The binder covered a patch of a Pseudomonadota chalcone isomerase domain-containing protein where two strands meet in a turn bearing two phenylalanines, next to an acidic helix and loops carrying arginines. Every structure and binding verdict below came from computation, not experiment.

Target sequence: MIASRWLWLVLLLSGSAFADWREALPDSRVVGSGDFSVFGFRIYSARLWSPAKPFVADAPMALELTYHRDIDREDLVDASIDEIQRISGSAVSDQQLSVWRQQMQQSFVDVQPGMKITGVYLPGREARFYVGPKLQHVVQDSEFAKAFFSIWLDPKTRNPDLREQLLGK

Starting binder, 87 residues: SAEEEFLRAFEMFMRVKERGAARARAAGESEDLYEDFLTPEDDAEVKEALRLFLKFQKWSDENFGEGEPNSENFIRAIAEKLRRERQ

The predicted pose of the binder on its target:
Amino acid sequence: MIASRWLWLVLLLSGSAFADWREALPDSRVVGSGDFSVFGFRIYSARLWSPAKPFVADAPMALELTYHRDIDREDLVDASIDEIQRISGSAVSDQQLSVWRQQMQQSFVDVQPGMKITGVYLPGREARFYVGPKLQHVVQDSEFAKAFFSIWLDPKTRNPDLREQLLGK
Amino acid sequence: SAEEEFLRAFEMFMRVKERGAARARAAGESEDLYEDFLTPEDDAEVKEALRLFLKFQKWSDENFGEGEPNSENFIRAIAEKLRRERQ
Repeated sequence: MIASRWLWLVLLLSGSAFADWREALPDSRVVGSGDFSVFGFRIYSARLWSPAKPFVADAPMALELTYHRDIDREDLVDASIDEIQRISGSAVSDQQLSVWRQQMQQSFVDVQPGMKITGVYLPGREARFYVGPKLQHVVQDSEFAKAFFSIWLDPKTRNPDLREQLLGK
Repeated sequence: SAEEEFLRAFEMFMRVKERGAARARAAGESEDLYEDFLTPEDDAEVKEALRLFLKFQKWSDENFGEGEPNSENFIRAIAEKLRRERQ
């Protein structure tokens, strides 16, 4: 009788580990981590996860951002669009950018310190966005998925030190 | 102008940092802990400063084009240069 009550507690604890982005990328390990700061103010901490061994540029991955500042959703979307446009240049049309903006508006939320947004990259398929453990939105556009993660991982990233840290270098 | 907005954002960051450092010092803590001593008003100022900073980055990209370094180190160097030119 007492043993069965403890078995139920163990099952509840075990269930909590499977509610988030890891369902899409089982067996993921940390590739690397770093902080993004502006003039000495921490904006977010980033952690790159992947099941790939070794990690390669087009592998399945999750980028887990933990925010340290209040940022409005619109500013997150605007910054992402600007970086995608800068890195991709003429390879992305204005029409694609308009569609991608609408997708990111559904993918992001206003953030506060301690909140997480995790992007999952599934190469050739899609990007998935989680707010904490909750699946917020799926962008079924493989070109968007590649472009979005290029913000951190392309050699033209605005943050080359963060890129090296995320890649475990 | 975008340059004036960038200088304003840089000054806002620096003033908040100075206020946080002063509070850390008054509490007997390291000045490096300035972020732990921010008020809600300081946090609002950092939020606005970040918004202005991101607008400058967009302006810089649009006006200098591909090939200009856009790393945090480069932008910080521009900020320090502009700050010295005002003094």

At the start, the binder's F6, F10, F13, M14 and F53 gathered around target F39, while its F13, V16, K17, Y34, E35, L38 and V46 surrounded target F41. Salt bridges joined the binder's second helix to target R69, D72, D82 and R158. Each round began from the best design so far.

Round 1, F53W, left the ranking essentially unchanged. In the binder's second helix, tryptophan lay against target V38 and F39 just as phenylalanine had. The site apparently had room for a larger ring, but the ring found no new partner, and F53 stayed.

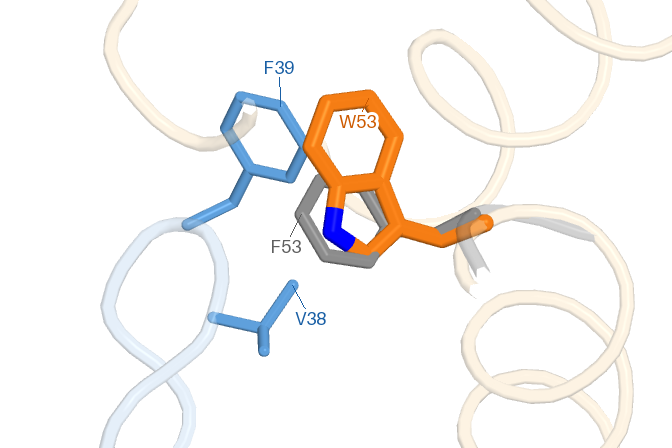
Binder F53W beside target V38 and F39, with the old side chain in gray, the new one in orange and target residues in blue. These views use one predicted model apiece and draw its polar contacts as dashes; the text counts only contacts that most of the models share.

Round 2, F6R+L38Y+K47R, was computed to be strongly unfavorable. In the first helix, arginine lost the contact that F6 had made with target F39. The other substitutions preserved their contacts: Y38 still met target F41, and R47 still touched target D70 and paired with D72. Trading an aromatic ring for a charge beside F39 was a plausible cause, though it was not isolated, and binder E35 also lost its hydrogen bond to the target R42 backbone.

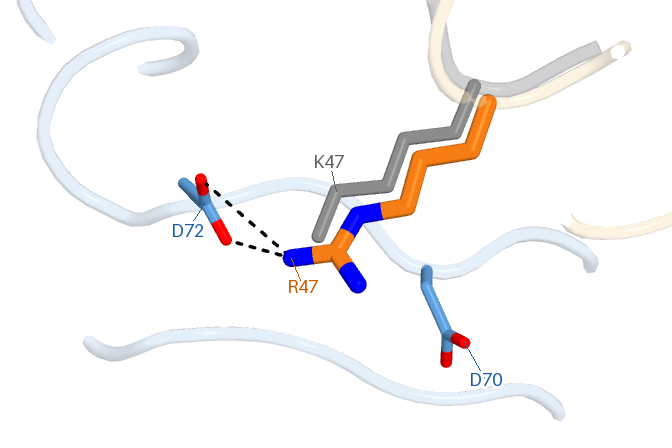
Binder K47R with target D70 and D72.

In round 3, F13W+E35Y+I75Q ranked far lower than the start. Binder W13 kept its contacts with target V38, F39 and F41, and Q75 made fuller contact with F39. The conspicuous loss was in the binder's first loop. E35 had touched target F41, hydrogen bonded to the R42 backbone and formed a salt bridge with R69, whereas tyrosine only grazed R69. That may explain the drop, although the other substitutions could have contributed.

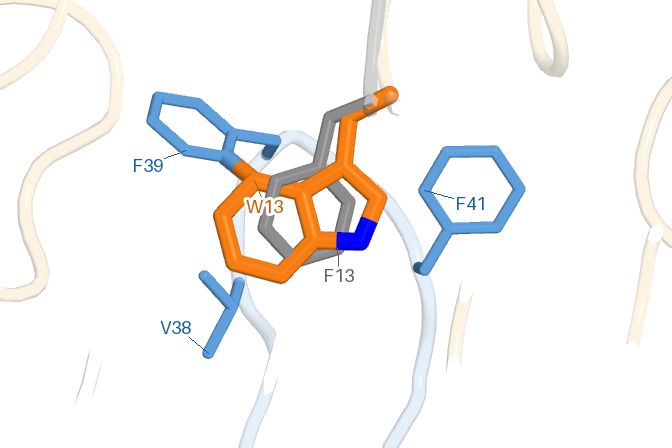
Binder F13W with target V38, F39 and F41.

Round 4 tried R76L, which made no appreciable difference to predicted binding and was not kept. Both side chains rested against target F39 from the third helix, suggesting that this contact needed only a hydrocarbon surface and not arginine's charge.

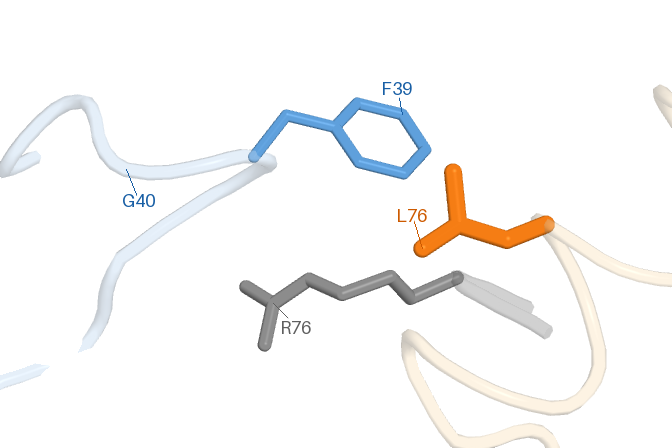
Binder R76L with target F39 and G40.

L50P, in round 5, was predicted to diminish binding sharply. Leucine had reached from the middle of the second helix to target V38, I43 and I71, and proline retained only I71. Binder F13 also lost target V38, and binder V46 lost target R69. Proline lacks the amide hydrogen that helical hydrogen bonding requires, so it probably distorted the helix, and a few new contacts elsewhere did not compensate.

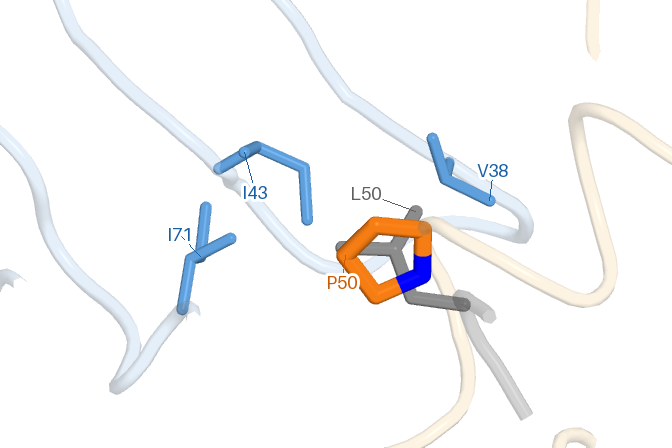
Binder L50P with target V38, I43 and I71.

Round 6 combined R51F+I75N+R76V and ranked about level with the start, which remained the best design so far. Binder F51 lay against target D75 as arginine had, while N75 and V76 both touched target F39. These positions seemed to accept quite different chemistry, although opposing effects could have cancelled.

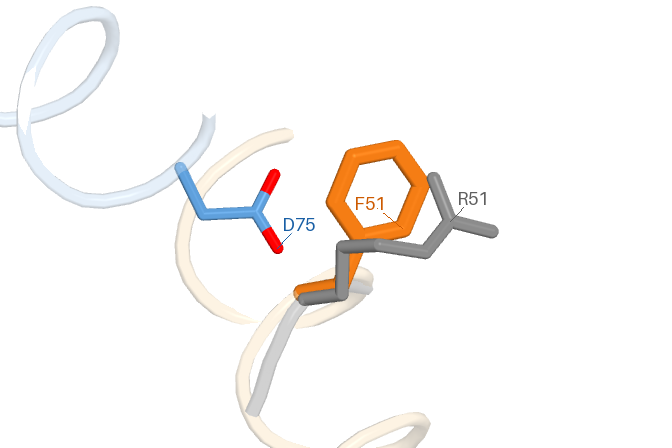
Binder R51F with target D75.

In round 7, Q57R was neither favored nor disfavored by the calculation, so it was set aside. The new arginine in the second helix kept glutamine's contact with target R158 and added a salt bridge to target E83. It also brought a positive charge close to R158, and that repulsion may have offset the attraction.

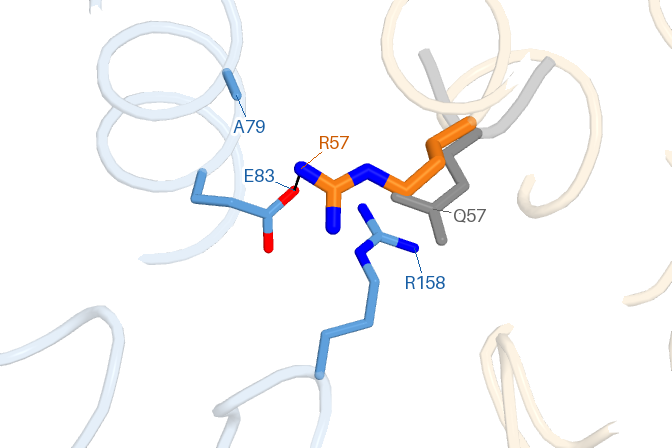
Binder Q57R with target A79, E83 and R158.

Round 8, F10G+L50V+S71A, came out roughly even and was not carried forward. Binder G10 barely reached target F39, V50 kept only a faint contact with target I43, and position 71 exchanged a marginal contact with target R158 for one with F39. The binder shifted, however, bringing its L54 onto target A79 and its F74 onto target F39, while its Q57 hydrogen bonded to target R158. These gains may have made up for the smaller side chains. Tolerance of valine also suggested that proline's problem at position 50 went beyond lost packing.

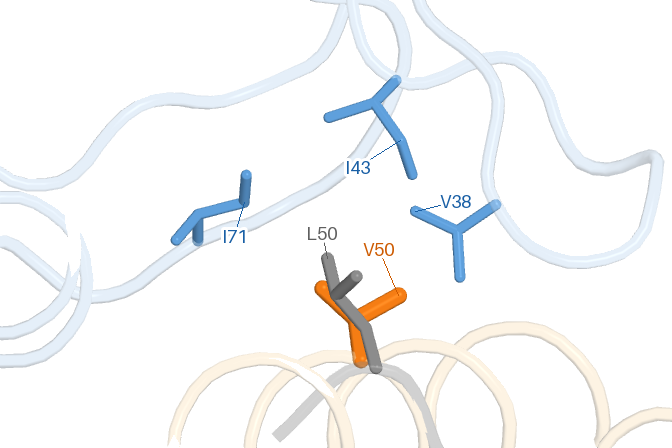
Binder L50V with target V38, I43 and I71.

Round 9 made the single substitution I78V, which was predicted to boost binding. Isoleucine in the third helix had made no stable target contact, but valine met target F39 as the binder settled into a different position. Binder Q57 gained a hydrogen bond to target R158, E66 a salt bridge to target R86, and E68 a contact with target P160. Binder D61 no longer sat near the like-charged target E83, while E72 and R76 gave up their contacts with F39. The benefit of removing one methyl group probably came through this broader rearrangement. This variant became the best design so far.

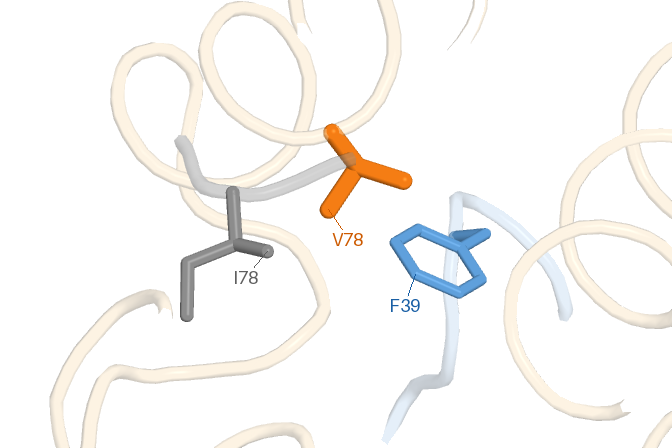
Binder I78V with target F39.

In round 10, E35I+G67W+P69V ranked about the same as the I78V design and was not adopted. Binder I35 lost the hydrogen bond to the target R42 backbone but stayed against F41, and W67, like glycine, only brushed target R158. Binder P69 had touched target F36 and V38 and shared a backbone hydrogen bond with F39; valine kept just the V38 contact. The contacts did not explain why these losses cost so little.

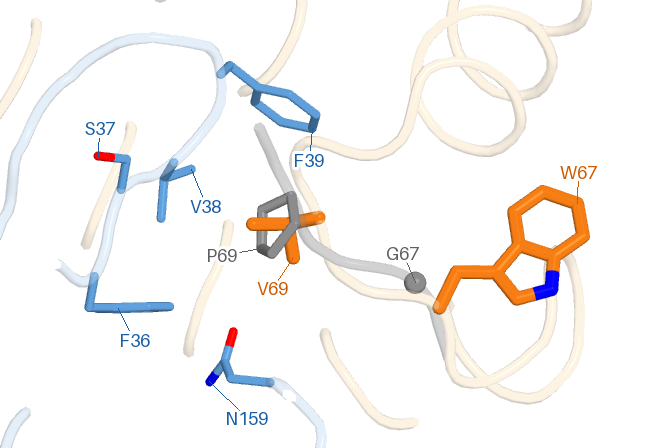
Binder P69V and G67W with target F36, S37, V38, F39 and N159.

Round 11, Q57R+W59Y+G67Q, was computed to be strongly favorable. Binder R57 stayed against target R158, but exchanged a hydrogen bond for a close approach of like charges. Y59, like the tryptophan before it, had no lasting target contact, and Q67 only skimmed R158. Nothing in these contacts accounted for the gain, though an effect on the shape of the second helix and the following loop was possible. All three substitutions joined I78V in the best design so far.

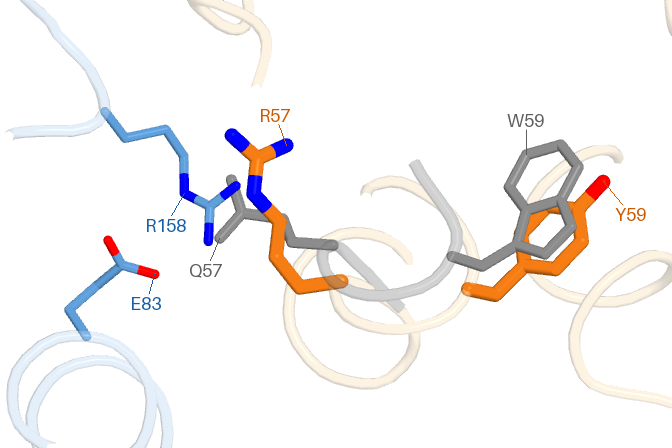
Binder Q57R and W59Y with target E83 and R158.

Round 12 introduced F10L+E35K+D43N, which the calculation heavily disfavored. Binder L10 still touched target F39, but both salt bridges to target R69, from E35 and D43, disappeared. N43 managed a hydrogen bond to R69, while K35 left target F41 and R42 and bonded to the G40 backbone. Removing two acids and adding a positive charge near an arginine was a likely cause, though binder F6 also lost its contact with F39.

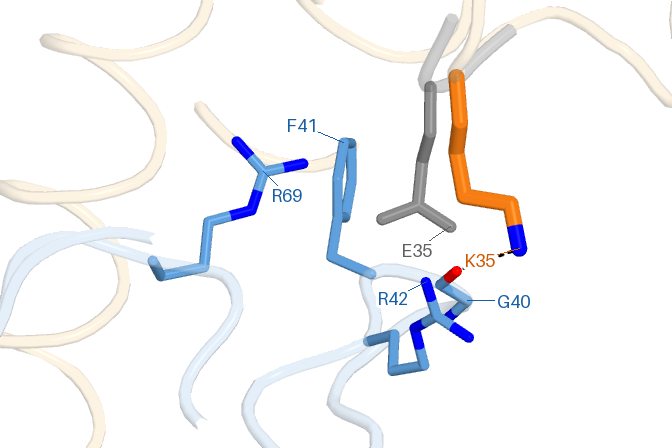
Binder E35K with target G40, F41, R42 and R69.

With L54D+F74L+I75R, round 13 ranked far below the best design so far. Binder L54 had rested on target A79, and F74 and I75 on target F39, but none of the replacements held a stable contact. Charged side chains are costly to bury against nonpolar ones, and leucine lacks phenylalanine's reach, so any of the three could have contributed.

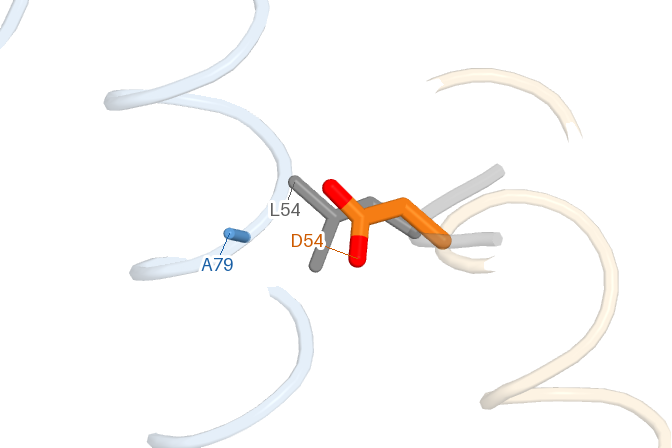
Binder L54D with target A79.

In round 14, F6I+K58R+V78L was predicted to diminish binding greatly. Binder I6 lost the contact with target F39, and L78 lost the slight one that valine still had there. R58 gained a hydrogen bond to target Q85, which evidently did not compensate. As in round 2, replacing F6 accompanied a large drop, but restoring bulk at position 78 might also have undone the benefit of valine.

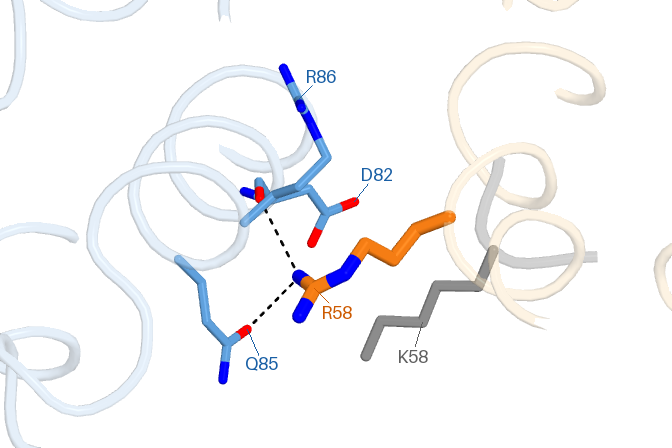
Binder K58R with target D82, Q85 and R86.

Round 15 tested P69V alone, and it ranked lower. Valine touched target V38 and F39 but lost proline's contact with F36 and the backbone hydrogen bond to F39. Proline's rigidity may have helped hold this binder loop against the target strand. The same substitution had been tolerated in round 10, so its cost apparently depended on the surrounding sequence.

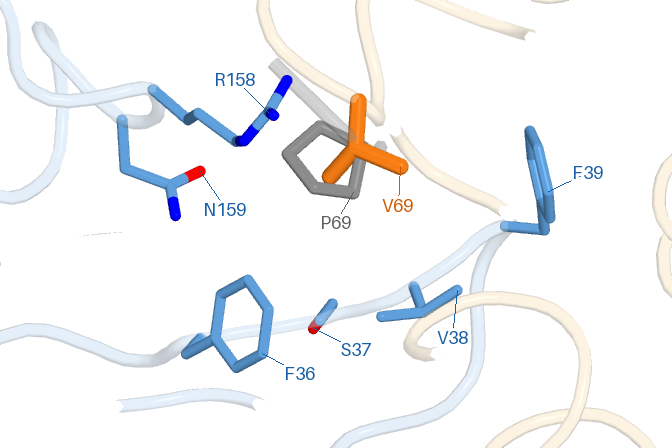
Binder P69V with target F36, S37, V38, F39, R158 and N159.

Round 16, the reversion R57Q, left predicted binding about where it was, and R57 stayed. Glutamine kept the contact with target R158 without the like charge. Together with round 7, this suggested that the gain in round 11 came from W59Y, G67Q or both.

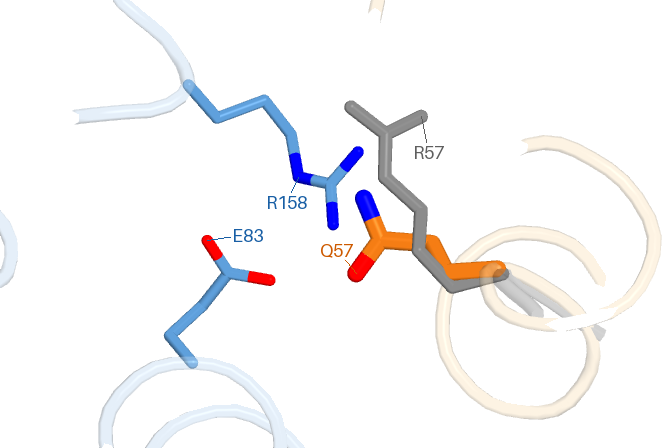
Binder R57Q with target E83 and R158.

The best design overall carried Q57R+W59Y+G67Q+I78V. It ranked far higher than the start, and its interface was predicted with confidence.

Final sequence: SAEEEFLRAFEMFMRVKERGAARARAAGESEDLYEDFLTPEDDAEVKEALRLFLKFRKYSDENFGEQEPNSENFIRAVAEKLRRERQ

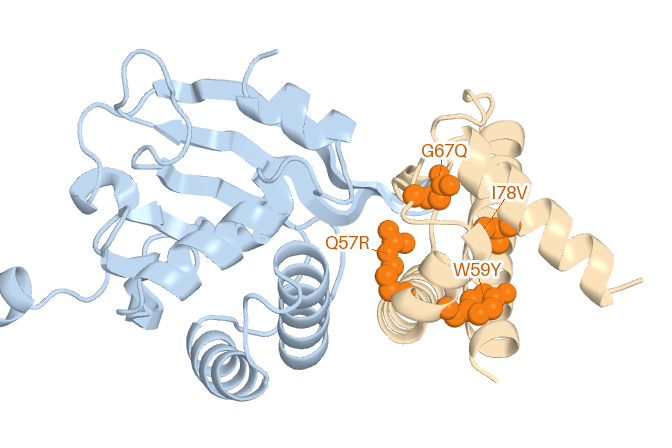
The whole final complex, with the target in pale blue, the binder in pale orange and side chains that differ from the start as orange spheres.

The predictions favored a binder that enclosed target F39 and F41 in aromatic and aliphatic side chains. Binder F6, F10, F13, M14, F53, F74 and I75 surrounded F39, while F13, V16, K17, Y34, E35, L38 and V46 covered F41. Hydrophobic L50 and L54 extended the interface to target I43, I71 and A79. Around this core, the preferred design matched charges, with binder E35 and D43 facing target R69, K47 facing D72, D61 facing R158 and E66 facing R86. The calculation also favored a small valine at binder position 78, proline at 69, and Y59 with Q67, a pair whose effects were never separated. Positions 53, 57 and 76 tolerated the alternatives tried.

The clearest thing to avoid was proline at position 50, within the second helix. With less certainty, because the substitutions came in groups, the predictions also disfavored replacing F6, putting charges at 54 and 75 while shrinking F74, and giving position 35 a side chain that left target F41 or brought positive charge toward R69.